# Reading an antibody interface on SpoVG

The target surface in this exercise combines exposed strands, neighbouring loops and a short helix, with charged side chains scattered among hydrophobic ones. It belongs to the putative septation protein SpoVG from Oscillospiraceae, and the binder is an antibody Fv.

Target sequence: MEITDIKVKPLQGYPRLKAIVSITLDDQLIINDIRLIETGNKTVIDFPKDTFARIHNKESFVPVPELRKTLEATAVRAYQESIGGQKNV

Starting binder: VH: EVQLVESGGGLVKPGGSLRLSCAASGFTFSDYAMSWVRQTPEKRLEWVATISRGGDETYFPDSVQGRFTISRDNAKNSLYLQMNSLRAEDTAVYYCARADPGGWLGGINSWGQGTTVTVSS VL: DIVMTQTPLSLSVTPGQPASISCKSSQSVETSSGISDLNWYLQKPGQSPQLLIYLGDDRISGVPDRFSGSGSGTDFTLKISRVEAEDVGVYYCLQSHQFPLTFGGGTKVEIK

Predicted structure:
């Protein structure tokens, strides 16, 4: 399962909620409205919940640990590029 | 600047109906879920309804389920609450509220000024 | 339903002294990512509520740094390091973890 696209919307006004993120997997599945949040010593992603999950206090998206790490690393990198994209390389 | 302006409050007898409106400006209205929250005379805050940014999902607590309907018109930047079969316990100040960034359904990051609904004989 | 319990119901504070407000939920409001779906609001006299703290500890831009939020799981605290006259009002917590969304009962802060 490969990350084939990522879109980042940086936020202002929320120092720790950095961005809203959309991730595309295998050019086939788009997950919208992911929160990118800085907490403690790391930055994490937080997945949206559907109606059933919100009513029953369940999870709609449960990436296995390796995929979660990859998603988080990719989202952090994309966020940093979106806010620092005017740097000379 | 985000602005949310409610209207349509008033005095109504039990069993009556009212329709509240909220005019939104200062942000892209269609990017946000929207909610109604009421404040009772005892100053308790109670969530009343939430509608998704596209208008296709709606949510209510049991206390108003089946009596209240939430809707939106994204072309007019407007949010609505239709309140039917009103009861004395529905007496409150009703706030239009913008939900969290990214279309998240929970949370409230902006509040209107409120409109007063009084249900009394 | 998640019941949110705020304590104390009211505080009378000498200007410049600290204040602390507790919000306790009947169930965890923490996501699998360790993020708390818990917000704090202030309603000043004659005004609508306004957001102070997002997700437990994320102080909104423009909110004075004397406000801080902390906690996790079921136990949350809002602290005001030095209370000023403009901080008077009623403070509410909200859990946004699951429907129905539920508020705490409020804590009134006054200057004595």
């Amino acid at each position: 399962m490969e990350i084939t696209d990522i879109k980042v919307k940086p936020l202002q006004g929320y120092p720790r909620l950095k961005a809203i993120v959309s991730i595309t997997l295998d050019d086939q599945l788009i997950i919208n409205d992911i929160r990118l949040i800085e907490t403690g010593n790391k930055t994490v992603i937080d997945f949206p919940k559907d109606t059933f999950a919100r009513i029953h206090n369940k999870e709609s998206f449960v990436p296995v640990p390796e995929l979660r790490k990859t998603l988080e690393a990719t989202a952090v990198r994309a966020y940093q590029e979106s806010i620092g994209g005017q740097k000379n390389v | 600047e985000v602005q949310l302006v409610e209207s349509g409050g008033g005095l109504v007898k039990p069993g009556g109906s009212l329709r509240l409106s909220c005019a939104a400006s200062g942000f892209t209205f269609s990017d946000y879920a929207m909610s109604w929250v009421r404040q009772t005379p005892e100053k308790r805050l109670e969530w009343v309804a939430t509608i998704s940014r596209g208008g296709d999902e709606t949510y209510f607590p049991d206390s108003v389920q089946g009596r209240f309907t939430i809707s939106r018109d994204n072309a007019k930047n407007s949010l609505y609450l239709q309140m039917n079969s009103l009861r004395a316990e529905d007496t409150a100040v009703y706030y239009c509220a913008r939900a969290d960034p990214g279309g998240w359904l929970g949370g409230i990051n902006s509040w209107g000024q409120g409109t007063t609904v009084t249900v009394s004989s | 339903d998640i019941v949110m319990t705020q304590t104390p119901l009211s505080l009378s504070v000498t200007p410049g002294q600290p204040a602390s407000i507790s919000c306790k939920s009947s169930q965890s409001v923490e996501t699998s990512s360790g993020i708390s779906d818990l917000n704090w609001y202030l309603q000043k006299p004659g005004q609508s509520p306004q957001l102070l703290i997002y997700l437990g500890d994320d102080r909104i831009s423009g909110v004075p740094d004397r406000f801080s939020g902390s906690g996790s799981g079921t136990d949350f605290t809002l602290k005001i390091s030095r209370v000023e006259a403009e901080d008077v009002g009623v403070y509410y917590c909200l859990q946004s973890h699951q429907f129905p969304l539920t508020f705490g009962g409020g804590t009134k802060v006054e200057i004595k």

All structures and binding outcomes here are computed, and none has been measured. Numbering is sequential along each chain. Binder residues carry VH or VL, and unprefixed residues belong to the target. Each round edits the parent, the best design so far, and its edits carry forward only if it improves on that parent.

## Round 1

Problem: If we swap in VH Y59→I, in CDR-H2, does the binder hold the target any differently?

Solution: Yes, it is predicted to hold better and becomes the parent. Isoleucine gives up tyrosine's hydrogen bond to T51 but still rests against it. VH E57 now bonds to T51 and VL F99 reaches I55, so the smaller side chain may let its neighbours settle against the helix.

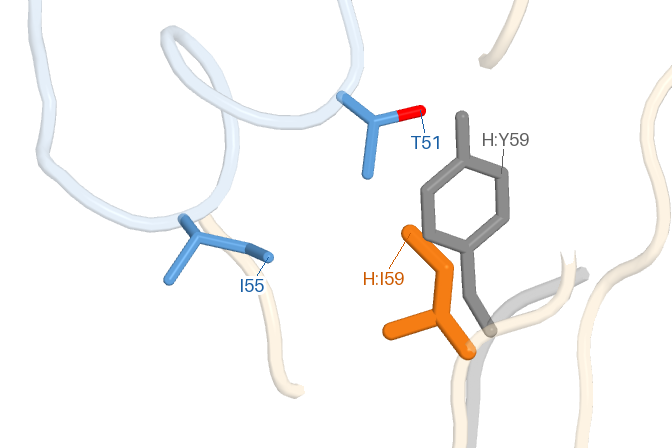
VH Y59→I near T51 and I55, with the old side chain gray, the new one orange and target residues blue. In every panel, a dashed line is a polar contact in that particular model; the text goes by what most predictions agree on, which may be fewer bonds.

## Round 2

Problem: Does VL L55→I, in CDR-L2, make the binder stickier?

Solution: Yes, far stickier in the prediction, and this becomes the parent. Either isomer leans on I37, but new contacts appear elsewhere: VH P101 with I20, VL T31 with D46, and VL Q98 with the I55 backbone. Branching nearer the backbone may seat the whole Fv better.

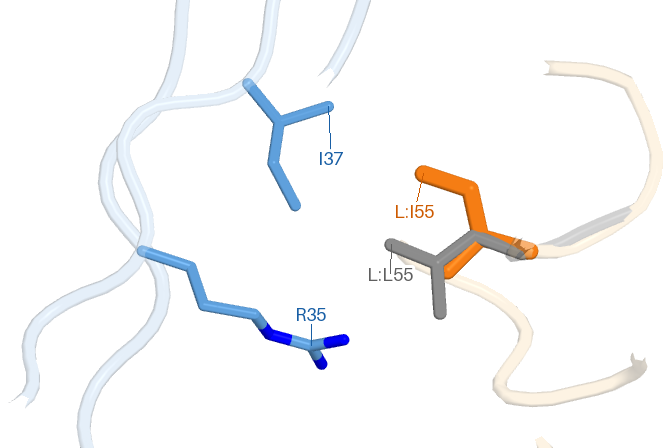
VL L55→I near R35 and I37.

## Round 3

Problem: Would VL S61→T, in CDR-L2, bind better or worse than the parent?

Solution: Neither; predicted binding is about the same. Threonine keeps serine's hydroxyl and its hydrogen bonding to the G13 backbone. The added methyl finds no new partner.

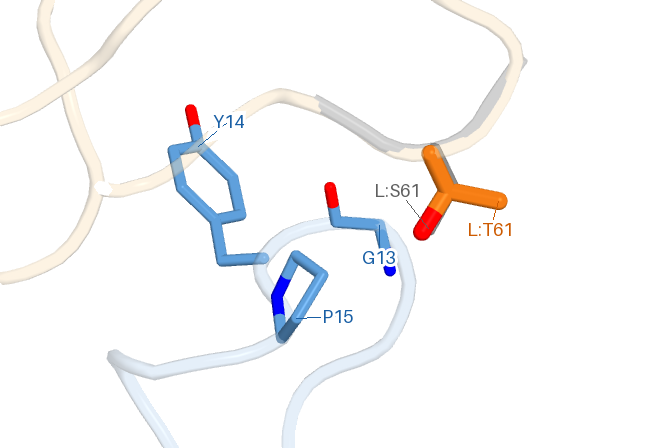
VL S61→T beside G13, Y14 and P15.

## Round 4

Problem: If we swap in VH I59→K, in CDR-H2, does the hold change?

Solution: Yes, the modelled hold weakens. In this parent, the isoleucine lies against I55. Lysine touches both T51 and I55, but its charge gains no partner, and VL Q98 loses its bond to the I55 backbone. A compact hydrophobic group seems to suit this spot better.

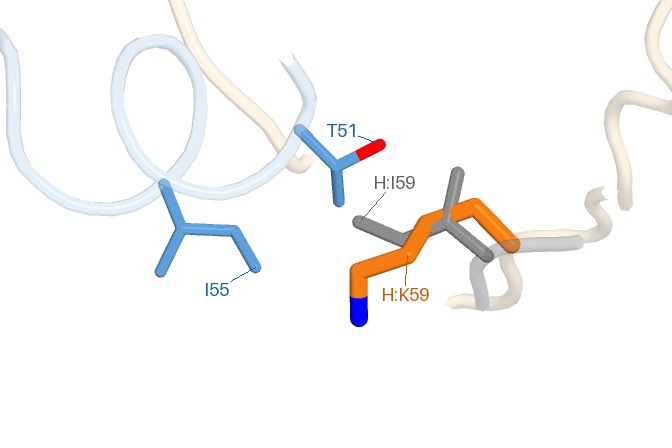
VH I59→K near T51 and I55.

## Round 5

Problem: Does VL S33→L, in CDR-L1, make the binder stickier?

Solution: No, it is predicted to be far less sticky. Serine hydrogen-bonds to D46, R68 and the I45 backbone, whereas leucine merely touches D46. Nearby, VL T31 lets go of D46 and VL S32 loses its bond to E59. The hydrophobic bulk apparently disrupts a polar network.

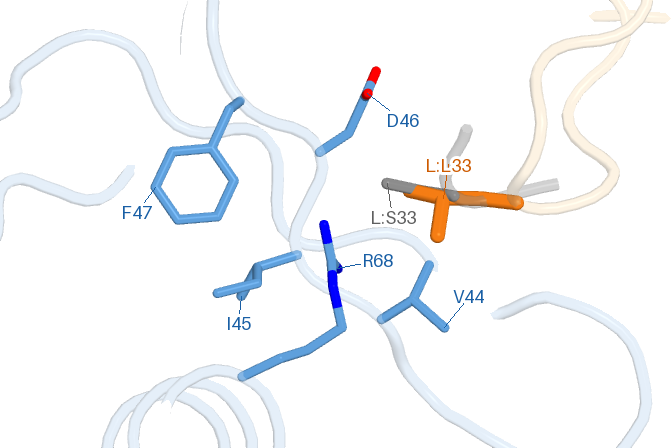
VL S33→L among I45, D46 and R68.

## Round 6

Problem: Would VL R59→M, in CDR-L2, bind better or worse than the parent?

Solution: Neither, according to the prediction. Both side chains only graze P15, so the charge probably contributes little. VL Q98 loses its bond to the I55 backbone without evident cost.

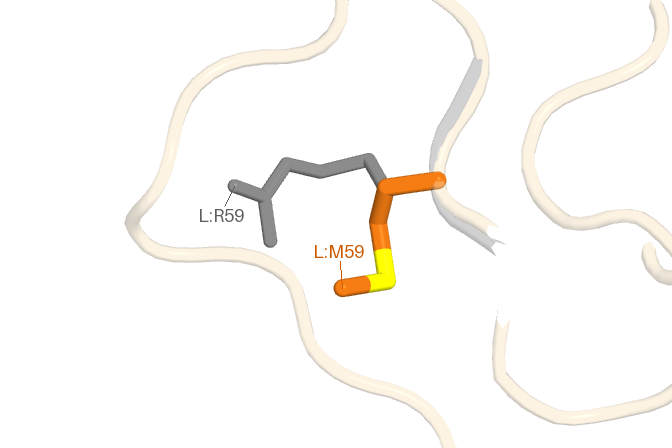
VL R59→M, with no target residue close enough to draw.

## Round 7

Problem: If we swap in VH L105→D / VL S61→T / VL L101→T, in CDR-H3, CDR-L2 and CDR-L3, does the hold change?

Solution: Yes, the predicted hold improves, and all three edits enter the parent. VH D105 forms a salt bridge with R54, where leucine offered only a backbone hydrogen bond, and VH W104 gains a bond to T51. VL T61 keeps the G13 contacts, while VL T101 gives up a faint touch on R54. The charge pair is a plausible cause, but only VL S61→T has been tried alone, with no clear effect.

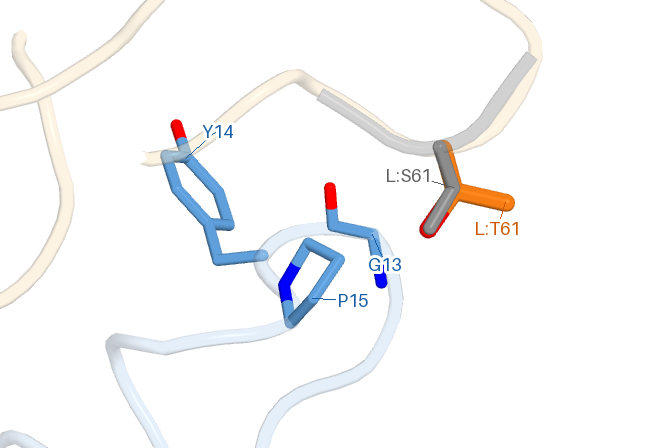
VL S61→T beside G13, Y14 and P15.

## Round 8

Problem: Does VL I35→V, in CDR-L1, make the binder stickier?

Solution: No, it is modelled as about equally sticky. The shorter valine loses V44 but still meets I37 and D46, which appears sufficient.

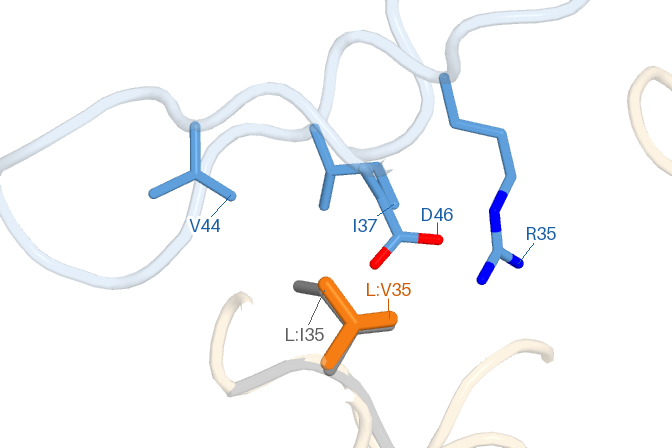
VL I35→V near I37, V44 and D46.

## Round 9

Problem: Would VL D58→S, in CDR-L2, bind better or worse than the parent?

Solution: Far worse, by prediction. Aspartate nestles against Y14, P15 and R16 and hydrogen-bonds to the backbone of R16 and L17. Serine reaches only R16. A carboxylate can accept bonds from successive backbone NH groups, probably anchoring this loop as a short hydroxyl cannot.

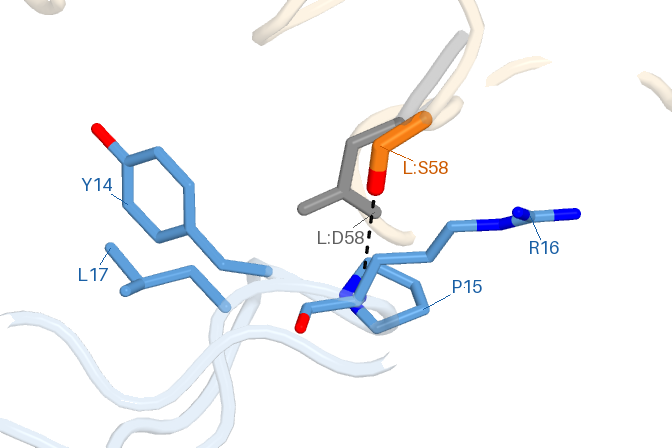
VL D58→S beside Y14, P15, R16 and L17.

## Round 10

Problem: If we swap in VL S96→G, in CDR-L3, does the hold change?

Solution: Not really; the computed hold is much as before. This position bonds to R54 through its backbone, which glycine also supplies. VH D105 lies less snugly against R54 but keeps its salt bridge.

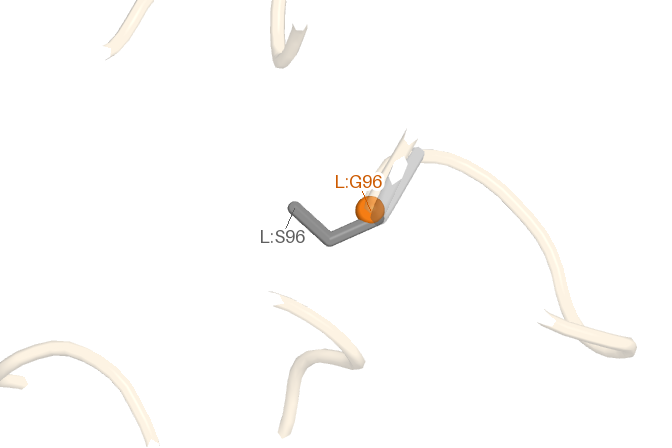
VL S96→G, with no target residue close enough to draw.

## Round 11

Problem: Does VH I59→L / VL S32→T / VL D37→G, spanning CDR-H2 and CDR-L1, make the binder stickier?

Solution: No, less sticky in the prediction. VH L59 shifts from I55 to T51, and VL T32 touches E59 without serine's hydrogen bond. VL G37 forfeits the salt bridges to R35 and R54. That loss looks costly, though the edits are not tested separately.

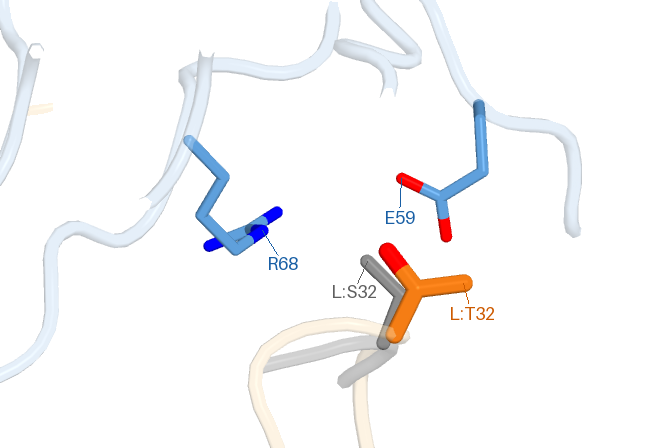
VL S32→T near E59 and R68.

## Round 12

Problem: Would VH G102→Y / VL I35→Y / VL D37→Q, spanning CDR-H3 and CDR-L1, bind better or worse than the parent?

Solution: It is expected to bind far worse. VH Y102 reaches K9 and I20, which glycine hardly engaged, but VH P101 loses L17 and I20. VL Y35 trades V44 for a hydrogen bond to D46, while VL T31 loses its own. Neutral VL Q37 cannot keep the salt bridges to R35 and R54. Crowding and lost charge may both contribute.

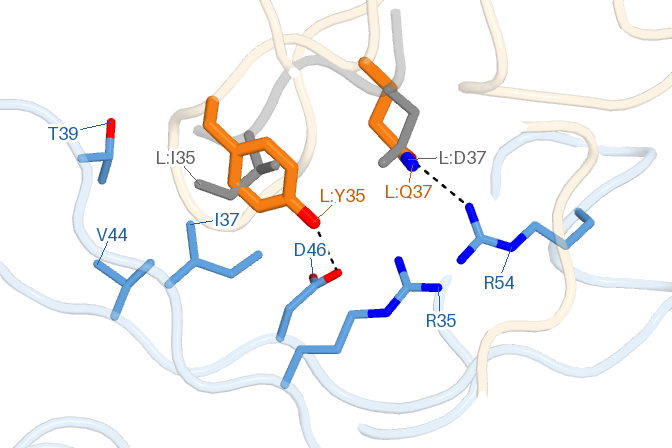
VL I35→Y / VL D37→Q near R35, I37, D46 and R54.

## Round 13

Problem: If we swap in VH W104→F, in CDR-H3, does the hold change?

Solution: Not really, by prediction. Phenylalanine still covers T51 and bonds to R54 through its backbone. The hydrogen bond to T51 disappears, as does the bridge from VL D37 to R54, so neither seems essential.

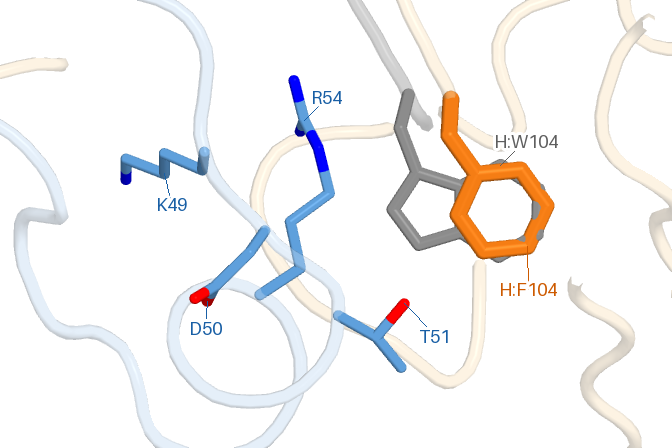
VH W104→F near T51 and R54.

## Round 14

Problem: Does VH D105→F / VL I55→L / VL T61→S, spanning CDR-H3 and CDR-L2, make the binder stickier?

Solution: No, it is computed to be less sticky. VH F105 lies against R54 without a salt bridge, VL L55 touches R35 as well as I37, and VL S61 keeps G13. Elsewhere, VH D100 loses its bond to Y14, VH W104 to T51 and VL D37 to R54. Earlier rounds suggest the lost acid and restored leucine as causes, but their shares are unknown.

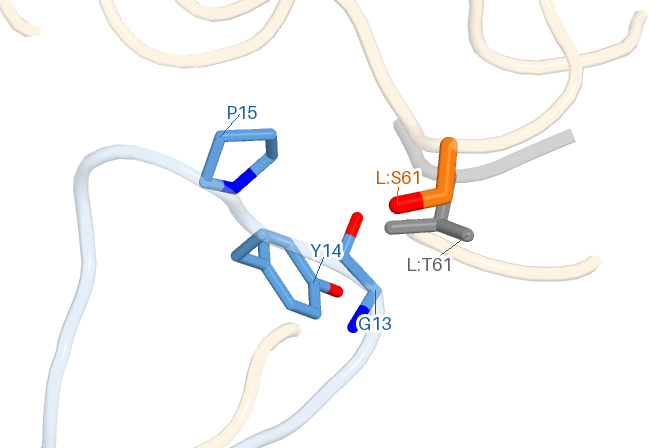
VL T61→S beside G13, Y14 and P15.

## Round 15

Problem: Would VL T31→K, in CDR-L1, bind better or worse than the parent?

Solution: Worse, the prediction says. Lysine replaces threonine's hydrogen bond to D46 with a salt bridge and reaches K49 and the F47 backbone, but brings positive charge close to R35. VL S33 loses its bond to I45, and VH D105 its bridge to R54. Repulsion and rearrangement may outweigh the new pairing.

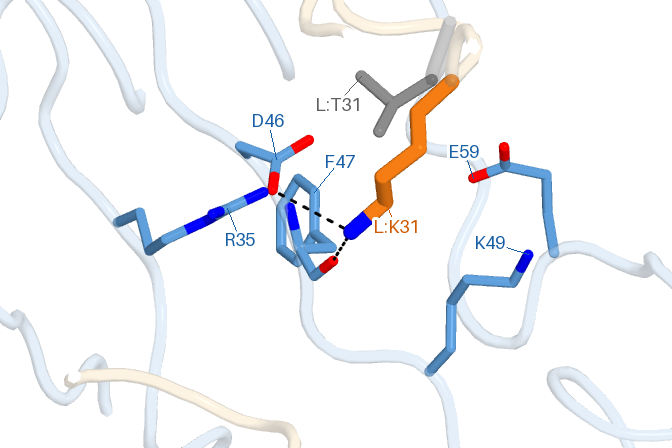
VL T31→K among R35, D46, F47 and K49.

## Round 16

Problem: If we swap in VL I35→Y / VL D58→S / VL I60→K, spanning CDR-L1 and CDR-L2, does the hold change?

Solution: Yes, the predicted hold is far weaker. VL Y35 again trades V44 for a bond to D46, which VL T31 releases. VL S58 retains only R16, and VL K60 touches Y14 as isoleucine did. R35 leaves VL D37 for CDR-H3. VL D58→S alone causes a large drop in round 9, so it could suffice here.

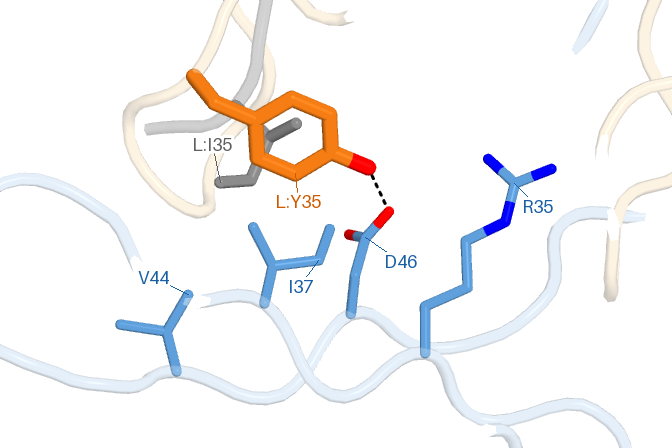
VL I35→Y near R35, I37, V44 and D46.

## Round 17

Problem: Does VL I55→V, in CDR-L2, make the binder stickier?

Solution: No, about equally sticky as modelled. Valine loses I37 and only brushes R35, while VL I35 picks up T39. Valine branches next to the backbone, as isoleucine does and leucine does not, so shape may matter more than touching I37.

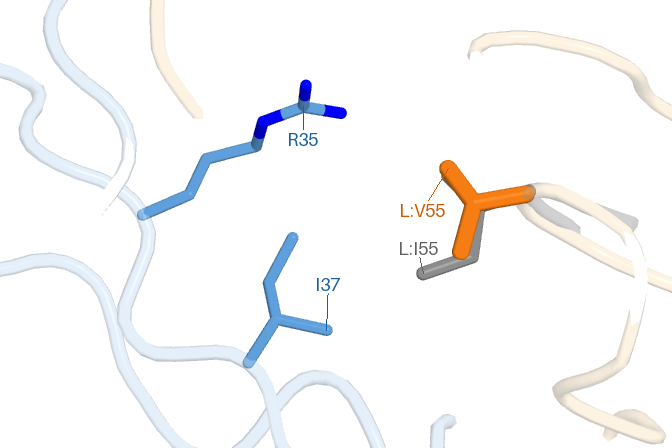
VL I55→V near R35 and I37.

## What the target wants

The best design comes from round 7 and carries VH Y59→I / VH L105→D / VL L55→I / VL S61→T / VL L101→T. It is predicted to bind far better than the start, with a confidently modelled interface.

Final binder: VH: EVQLVESGGGLVKPGGSLRLSCAASGFTFSDYAMSWVRQTPEKRLEWVATISRGGDETIFPDSVQGRFTISRDNAKNSLYLQMNSLRAEDTAVYYCARADPGGWDGGINSWGQGTTVTVSS VL: DIVMTQTPLSLSVTPGQPASISCKSSQSVETSSGISDLNWYLQKPGQSPQLLIYIGDDRITGVPDRFSGSGSGTDFTLKISRVEAEDVGVYYCLQSHQFPTTFGGGTKVEIK

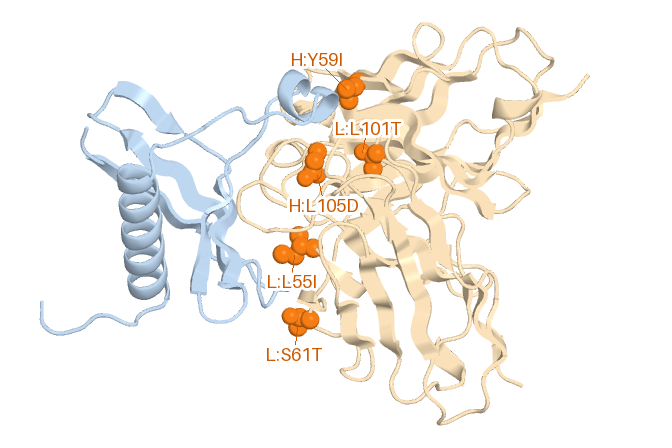
The whole final complex, with the target pale blue, the binder pale orange and side chains that differ from the start as orange spheres.

The predictions favor aspartate at VL 58 to grip the R16–L17 backbone, and small hydroxyl side chains at VL 31 and VL 33 around D46. They favor a branch next to the backbone at VL 55, isoleucine or valine, and isoleucine at VH 59 beside the helix. Acids at VL 37 and VH 105, facing R35 and R54, also look useful, though that evidence comes from combined edits.

Conservative changes appear tolerated at VL 35, VL 61 and VH 104, as do methionine at VL 59 and glycine at VL 96. The predictions argue against shortening VL D58, putting hydrophobic bulk at VL 33, or placing lysine at VL 31 or VH 59, even where it adds contacts.